Minibinder replacements against a MarR family regulator

The binder covered a mostly helical surface of a MarR family winged helix-turn-helix transcriptional regulator from Lactobacillaceae, a surface bearing histidines, acidic side chains and some loop. The binder itself was a three-helix protein of 90 residues. All structures were models of the complex, and all outcomes were predictions drawn from them, with nothing measured.

Target sequence: MDEQVINTISQTISKIRAQHNNVHGSQEQQWMEKHVTDHQLKEIVPKLSIIAFHILSAIEDDEQTGIQIAKELNVTRGGITRAAKKLIQYDLVRTNQHPDDKKKIYYSLTESGRSLALLHDQLHQTIQSTLVNQLTAKYSQDELQTVSQFLTDLYRLEGEL

Starting binder: NYFAFWIFQQARQARRKVRKAAKKSGGKGSKAVKEFEKDFDDLMAGVSDYNEDVKKSGENSSTFAQAQALLQRLDRLKREAEELVELLQQ

Backbone model:
């Protein structure tokens, strides 16, 4: 009886992990395509990588250098340069230099880039609030704390094997 | 790294709400806004440190505790933002 429940939990964890590896990038891209209303942007979205969308988010509030973005996203500088080149090609990002430091190249959003960044923000707000709201409506705080403790214990026990 | 991005996204959203309210208030609560901005910067730095630790050592019990602490800091930052926005709108 107790062993059956543990086995079910373990199998469910494995299935959740497989979902994250294969499906979530495609689901984000599909959601973006569905909700973009601008005809030109609708054609560009399928051509953008996850890193490209994360760059748009990283520079939404303030312009940043490639080094700063690479550090924030934990991606190589070469990976940022490649993704930014595509963003510039599609007129979503522009470069800038400041008179006091001509060695640094800053990336900032164009108007079209800001539209995609805002829509990407809406996607993640919707995902986060849907998951949190539905789970907290179904489970009590004490029940969620127990699940958190169980997963923590499982993580530690498996690391000891 | 989706964990880091997810924290950054929510933290930035909270900061945008604070900045919008502060702009409308005409400078009211500027000390509390500066304190919030510092807490935001500290959280962003903490996530970057976590990513560096995982890159060097992989996931282990220490980085797991680090990640849990970062999620708690995010939650506190969001509550601080909500309280500050409410205050600035009075």
């Amino acid at each position: 009886m107790d062993e059956q429940v543990i086995n079910t939990i373990s199998q469910t964890i494995s299935k959740i992990r497989a979902q994250h590896n294969n499906v979530h990038g495609s689901q984000e891209q599909q959601w973006m395509e569905k909700h973009v209303t601008d005809h030109q942007l609708k054609e560009i979205v399928p051509k953008l990588s996850i890193i490209a969308f994360h760059i748009l988010s990283a520079i939404e509030d303030d312009e940043q250098t490639g080094i700063q973005i690479a550090k924030e996203l934990n991606v190589t500088r070469g990976g940022i340069t490649r993704a930014a080149k595509k963003l510039i090609q599609y007129d979503l990002v522009r470069t800038n230099q400041h008179p006091d430091d001509k060695k640094k190249i800053y990336y900032s959003l164009t108007e079209s880039g800001r539209s995609l960044a805002l829509l990407h923000d809406q996607l993640h707000q919707t995902i986060q609030s849907t998951l949190v709201n539905q789970l907290t409506a179904k489970y009590s705080q004490d029940e969620l704390q127990t699940v958190s403790q169980f997963l923590t214990d499982l993580y530690r026990l498996e690391g000891e094997l | 790294n989706y964990f880091a991005f997810w924290i950054f996204q929510q933290a930035r959203q909270a900061r945008r709400k604070v900045r919008k309210a502060a702009k409308k208030s005409g400078g009211k609560g500027s000390k509390a806004v500066k304190e919030f901005e510092k807490d935001f910067d500290d959280l962003m730095a903490g996530v970057s440190d976590y990513n560096e630790d995982v890159k060097k050592s992989g996931e282990n019990s220490s980085t797991f505790a680090q990640a849990q602490a970062l999620l708690q800091r995010l939650d506190r930052l969001k509550r601080e933002a909500e309280e500050l926005v409410e205050l600035l709108q009075q």

At the start, helix 1 of the binder made most of the contacts, while helix 2 reached the target's N74 and helix 3 its T152 and Y155. Each step made one or more replacements in the parent, meaning the best binder up to that point, and was judged against it.

The first step was Q68->L in helix 3, where the glutamine had only grazed the target's T152. The predicted result was a gain in affinity, and the variant became the parent. Leucine lay lightly against the target's T152 and R156, perhaps suiting their carbon atoms better than an amide had. Elsewhere, binder Q9 gained a hydrogen bond to target S57 and binder Q13 lost one to target Q125, so the benefit may not have been purely local.

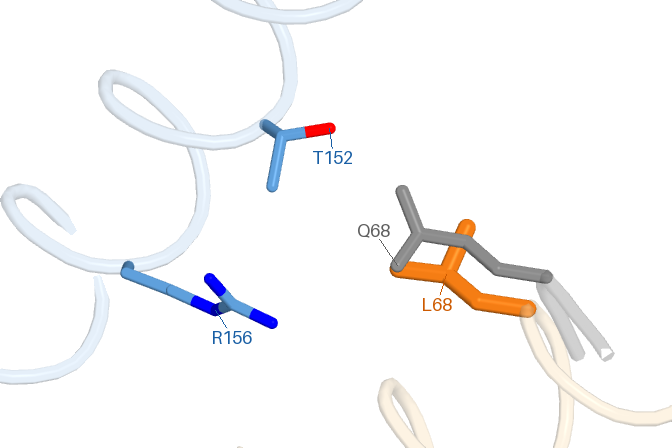
Q68->L beside the target's T152 and R156, with the old side chain gray, the new one orange and target residues blue. Dashes in these pictures mark polar contacts in a single prediction; the text follows the consensus of the predictions, so the two can differ.

Next came Y2->I + R15->T in helix 1. Y2 had brushed the target's H24 and H124, and R15 had formed salt bridges with its loop residues D61 and D62. Predicted affinity fell sharply, and the parent was kept. The variant could not be placed on the target with confidence. Threonine is short and uncharged, so losing the salt bridges was a likely cause, though the tyrosine may also have mattered.

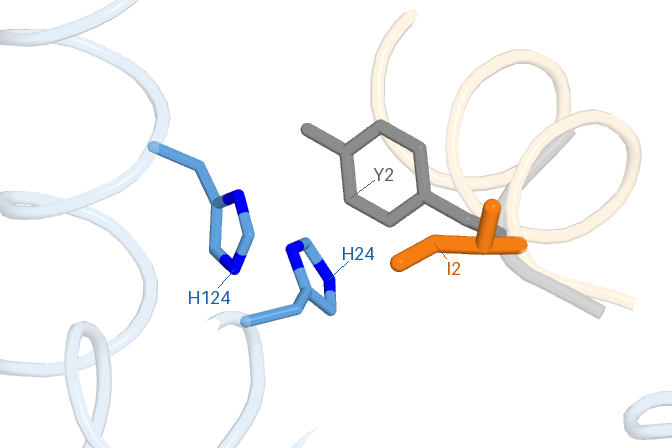
Y2->I near the target's H24 and H124, with the variant laid onto the parent's pose.

R12->N + R15->K replaced two arginines of helix 1. R12 had hydrogen-bonded to the target's S57 and paired with its E72, while R15 had paired with its D61 and D62. The predicted consequence for complex formation was a large loss, and the variant was dropped. No reliable pose emerged. Keeping a positive charge at 15 was not enough in this pair, possibly because lysine lacks arginine's broad hydrogen-bonding head, or because asparagine removed the charge at 12.

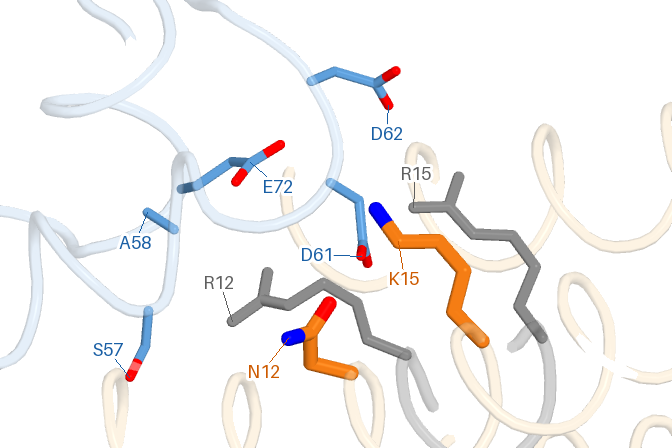
R12->N + R15->K with the target's S57, A58, D61, D62 and E72.

The following step was Q9->T + R16->N + K55->S. Q9 had hydrogen-bonded to the target's S57 and D121, R16 had formed salt bridges with its E60, D61 and D121, and K55 in helix 2 had hydrogen-bonded to its N74. The replacements made the binder far less sticky in the model, and the parent stood. The binding position was again uncertain. All the new side chains were shorter, and removing R16 from its acidic surroundings was a plausible, though unseparated, cause.

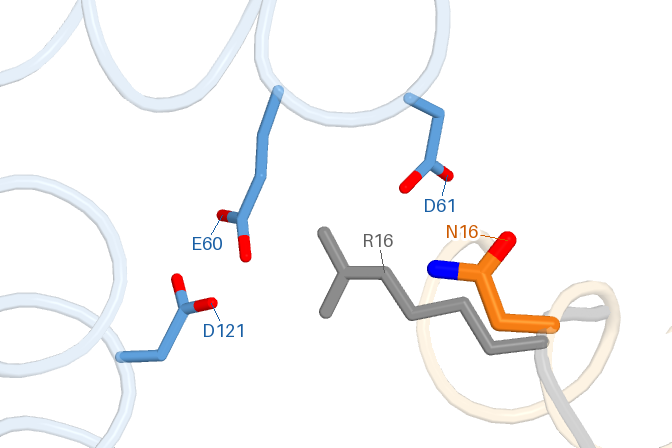
R16->N among the target's E60, D61 and D121, with the variant laid onto the parent's pose.

Q9->W + M44->R + S48->V + N51->S combined the same glutamine with three positions in helix 2. M44 had barely reached the target's E72, S48 had rested on its K71, and N51 on its N74. This binder was expected to bind more tightly and became the parent. W9 kept a hydrogen bond to the target's D121 and lay against D121, H124 and Q125, while binder Q10 gained a hydrogen bond to target Q128. The helix 2 positions kept their partners. Tryptophan offers a broad ring together with a hydrogen-bond donor, which may explain the gain, but it was not tested alone.

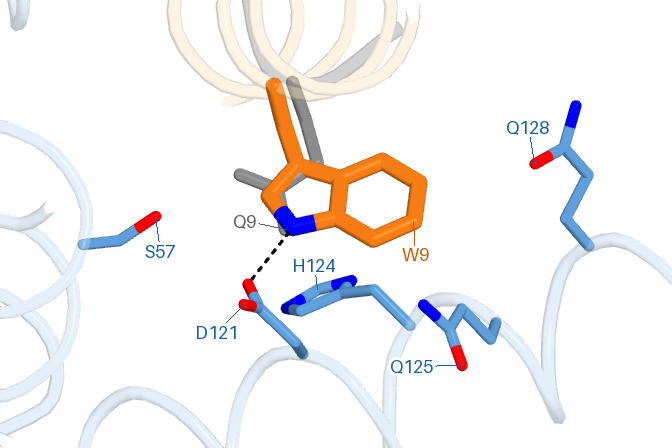
Q9->W with the target's S57, D121, H124, Q125 and Q128.

F5->K + F64->W changed two phenylalanines. F5 in helix 1 had nestled among the target's H54, S57, L73, H120 and H124, and F64 in helix 3 had lain on its T152 and Y155. The variant appeared in the model to bind far less strongly and was set aside. It had no dependable pose. A flexible, charged lysine probably suited the histidine-lined pocket poorly, and the larger ring at 64 may have added crowding.

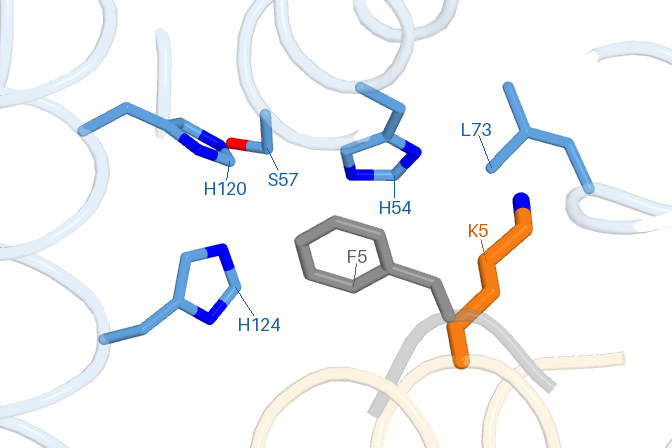
F5->K amid the target's H54, S57, L73, H120 and H124.

In F8->W + R12->K + E59->D, F8 had rested on the target's E72, R12 had engaged its S57 and E72, and the binder's loop residue E59 had grazed its Y155. The prediction was a loss of affinity, so the parent remained. W8 spread onto the target's S57 and A58, and K12 kept hydrogen bonding to S57 but paired with E60 instead of E72. D59 made no lasting contact, the binder shifted, and its F64 left the target's T152. The bulkier ring and the rerouted salt bridge may have disturbed the wider fit.

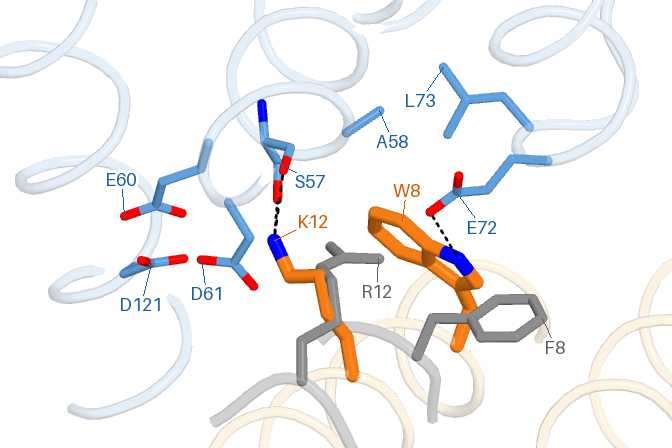
F8->W + R12->K with target residues including S57, A58, E60 and E72.

A65->D + L71->V + E80->N altered helix 3 residues that had no steady contact with the target. Predicted affinity rose, and all three were carried forward. D65 formed a salt bridge with the target's R156, while the binder's V71 and N80 stayed out of the interface. The new charge pair was the most visible explanation, although indirect effects of the other two could not be excluded.

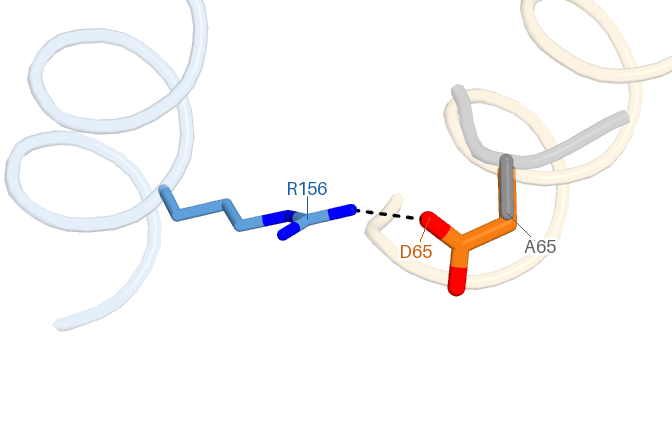
A65->D beside the target's R156.

F8->N + F64->L removed the rings that had lain on the target's E72 and on its T152 and Y155, respectively. It made about no difference to predicted complex formation, and the parent was retained. N8 stayed against the target's E72 and hydrogen-bonded to its backbone, while L64 touched its Y155 and R156. Binder N1 lost contact with target N74. Neither ring seemed essential, though opposing effects could have cancelled.

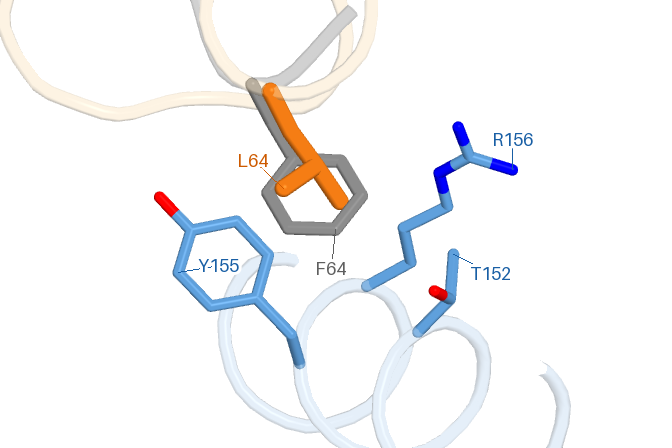
F64->L with the target's T152, Y155 and R156.

Then came Y2->T + F8->K + N60->L. Y2 had lightly touched the target's E28 and H124, F8 had leaned on its E72, and the backbone of the binder's loop residue N60 had hydrogen-bonded to its Y155. The modelled binder became much less sticky and was discarded. T2 met the target's H24, K8 hydrogen-bonded to its E72 backbone, and L60 kept the bond to Y155 and also lay against it. Binder R12 left target E72 for E60 and D121. A lysine so near R12 may have redirected it, but the contacts did not explain so large a loss.

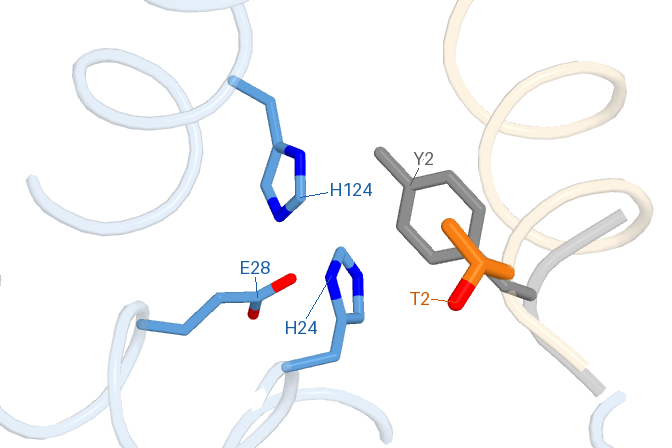
Y2->T with the target's H24, E28 and H124.

Q10->N + Q13->S + R19->Q + K78->P followed. Q10 had hydrogen-bonded to and rested on the target's Q128, and R19 had paired with its D62. Q13 had skimmed the target's D121, and K78 its Q128. This binder was predicted to bind much less tightly, leaving the parent in place. N10 kept the hydrogen bond, the other three had no steady contact, and binder R12 lost target S57 and E72. The lost salt bridges may have contributed, as may a proline inside helix 3.

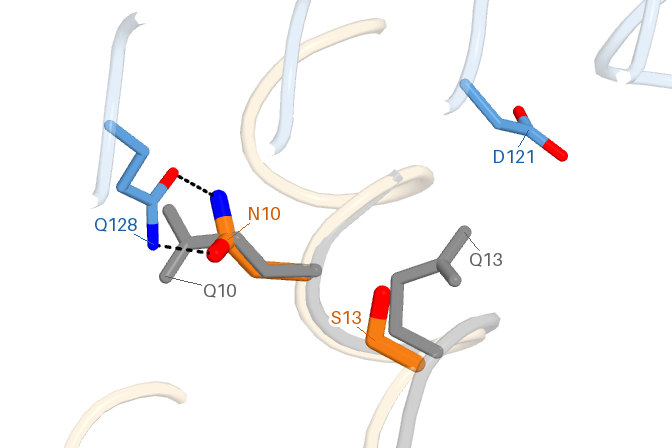
Q10->N + Q13->S with the target's D121 and Q128.

N1->S + F8->M changed the N-terminal residue, which had lain against the target's N74, and the ring on its E72. The variant seemed, by prediction, to bind more strongly and took over as parent. S1 only brushed the target's L73 and N74, and M8 stayed on E72. Binder R12 traded its hydrogen bond to target S57 for one to the A58 backbone, and binder K55 lost its bond to target N74. Flexible, uncharged methionine may have let R12 settle, but the contacts gave no clear answer.

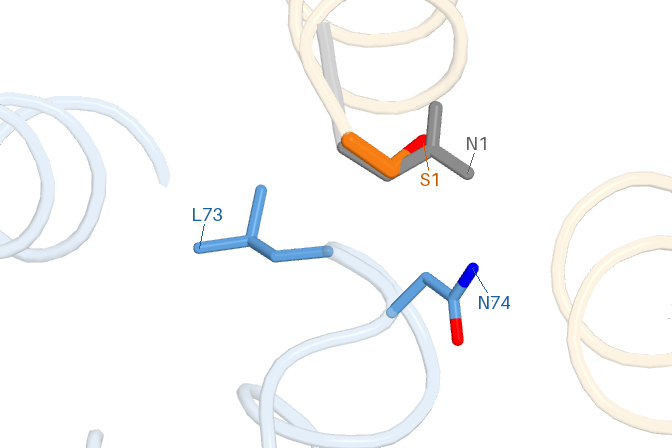
N1->S beside the target's L73 and N74.

In F5->Q + V48->Q + N60->I + D65->T, F5 had sat against the target's H54, H120 and H124, and V48 against its K71. N60 had grazed the target's Y155, and D65 had paired with its R156. The predicted result was a large loss of affinity, and nothing was kept. No trustworthy pose was found. As with lysine earlier, a polar side chain at 5 probably filled the pocket badly, though the salt bridge at 65 was also given up.

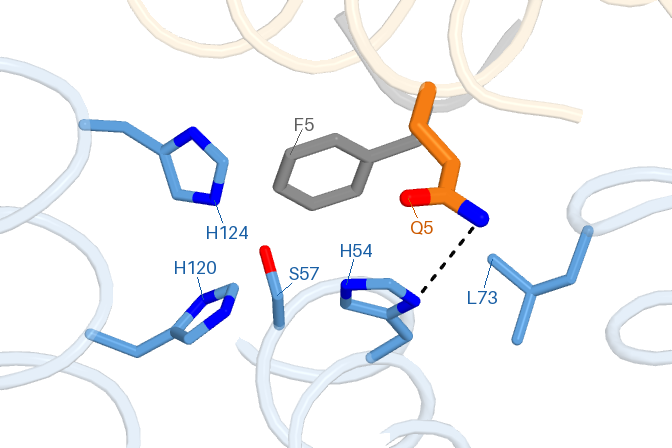
F5->Q amid the target's H54, S57, L73, H120 and H124.

A4->P + R15->L + K55->P involved A4, which had touched the target's L73, R15, which had paired with its D61 and D62, and K55, which had barely met its N74. Predicted affinity fell, and the parent stayed. The prolines kept similar contacts, but L15 had no steady partner. The missing salt bridges likely cost something, and proline could have strained the helices. A pose survived, so R15 seemed helpful without being indispensable.

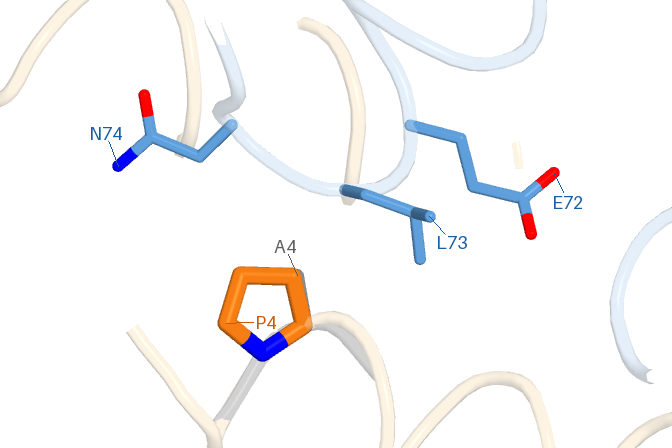
A4->P near the target's E72, L73 and N74.

In A4->S + D41->A + K55->M + S61->L, A4 had rested on the target's L73 and K55 had skimmed its N74, while the binder's D41 and S61 had no steady contact. The predicted consequence was a gain in complex formation, and the replacements were kept. M55 lay on the target's N74 and V75, and L61 on its Y155 and R156. S4 stayed on target L73, and A41 remained free. Binder S1 and S51 gained hydrogen bonds to the backbone of target N74 and K71, respectively, while binder R19 lost target D62. Added nonpolar contact from helices 2 and 3 was a likely reason, though no replacement was isolated.

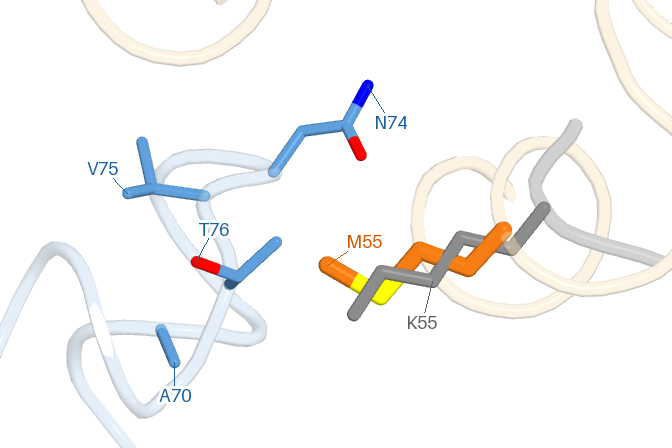
K55->M with the target's A70, N74, V75 and T76.

That variant was the best overall. It had a confidently modelled interface and was predicted to bind far better than the starting design.

Final binder: SYFSFWIMWQARQARRKVRKAAKKSGGKGSKAVKEFEKDFADLRAGVVDYSEDVMKSGENLSTFDQALALVQRLDRLKRNAEELVELLQQ

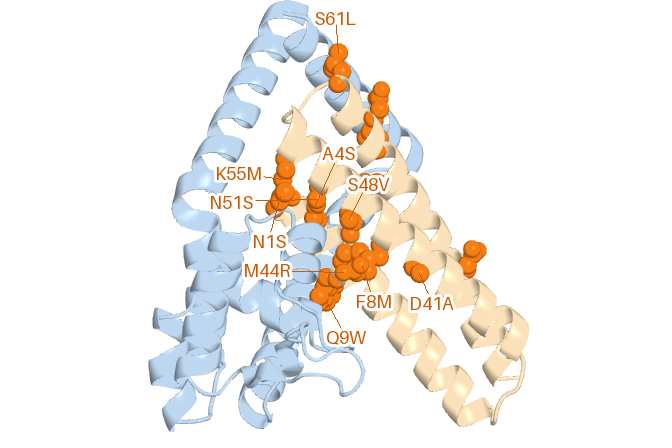
The whole final complex, with the target pale blue, the binder pale orange and side chains that differ from the start shown as orange spheres.

The predictions favored an interface carried by helix 1, with aromatic F5 among the target's H54, L73, H120 and H124, W9 across its D121, H124 and Q125, and Y2 retained nearby. They favored arginines at binder positions 12, 15 and 16, facing the target's acidic E60, D61, D62, E72 and D121. Position 8 accepted uncharged phenylalanine, asparagine or methionine. Around this center, the favored designs set nonpolar V48 and M55 against the target's stretch from K71 to V75. They also placed L61, F64 and L68 near its T152, Y155 and R156, with acidic D65 paired to R156.

The predictions disfavored variants with a polar residue at binder position 5, replacements of those three arginines, tryptophan or lysine at 8, or prolines in the helices. Apart from Q68->L, every replacement was made in combination with others, so these preferences remained inferences.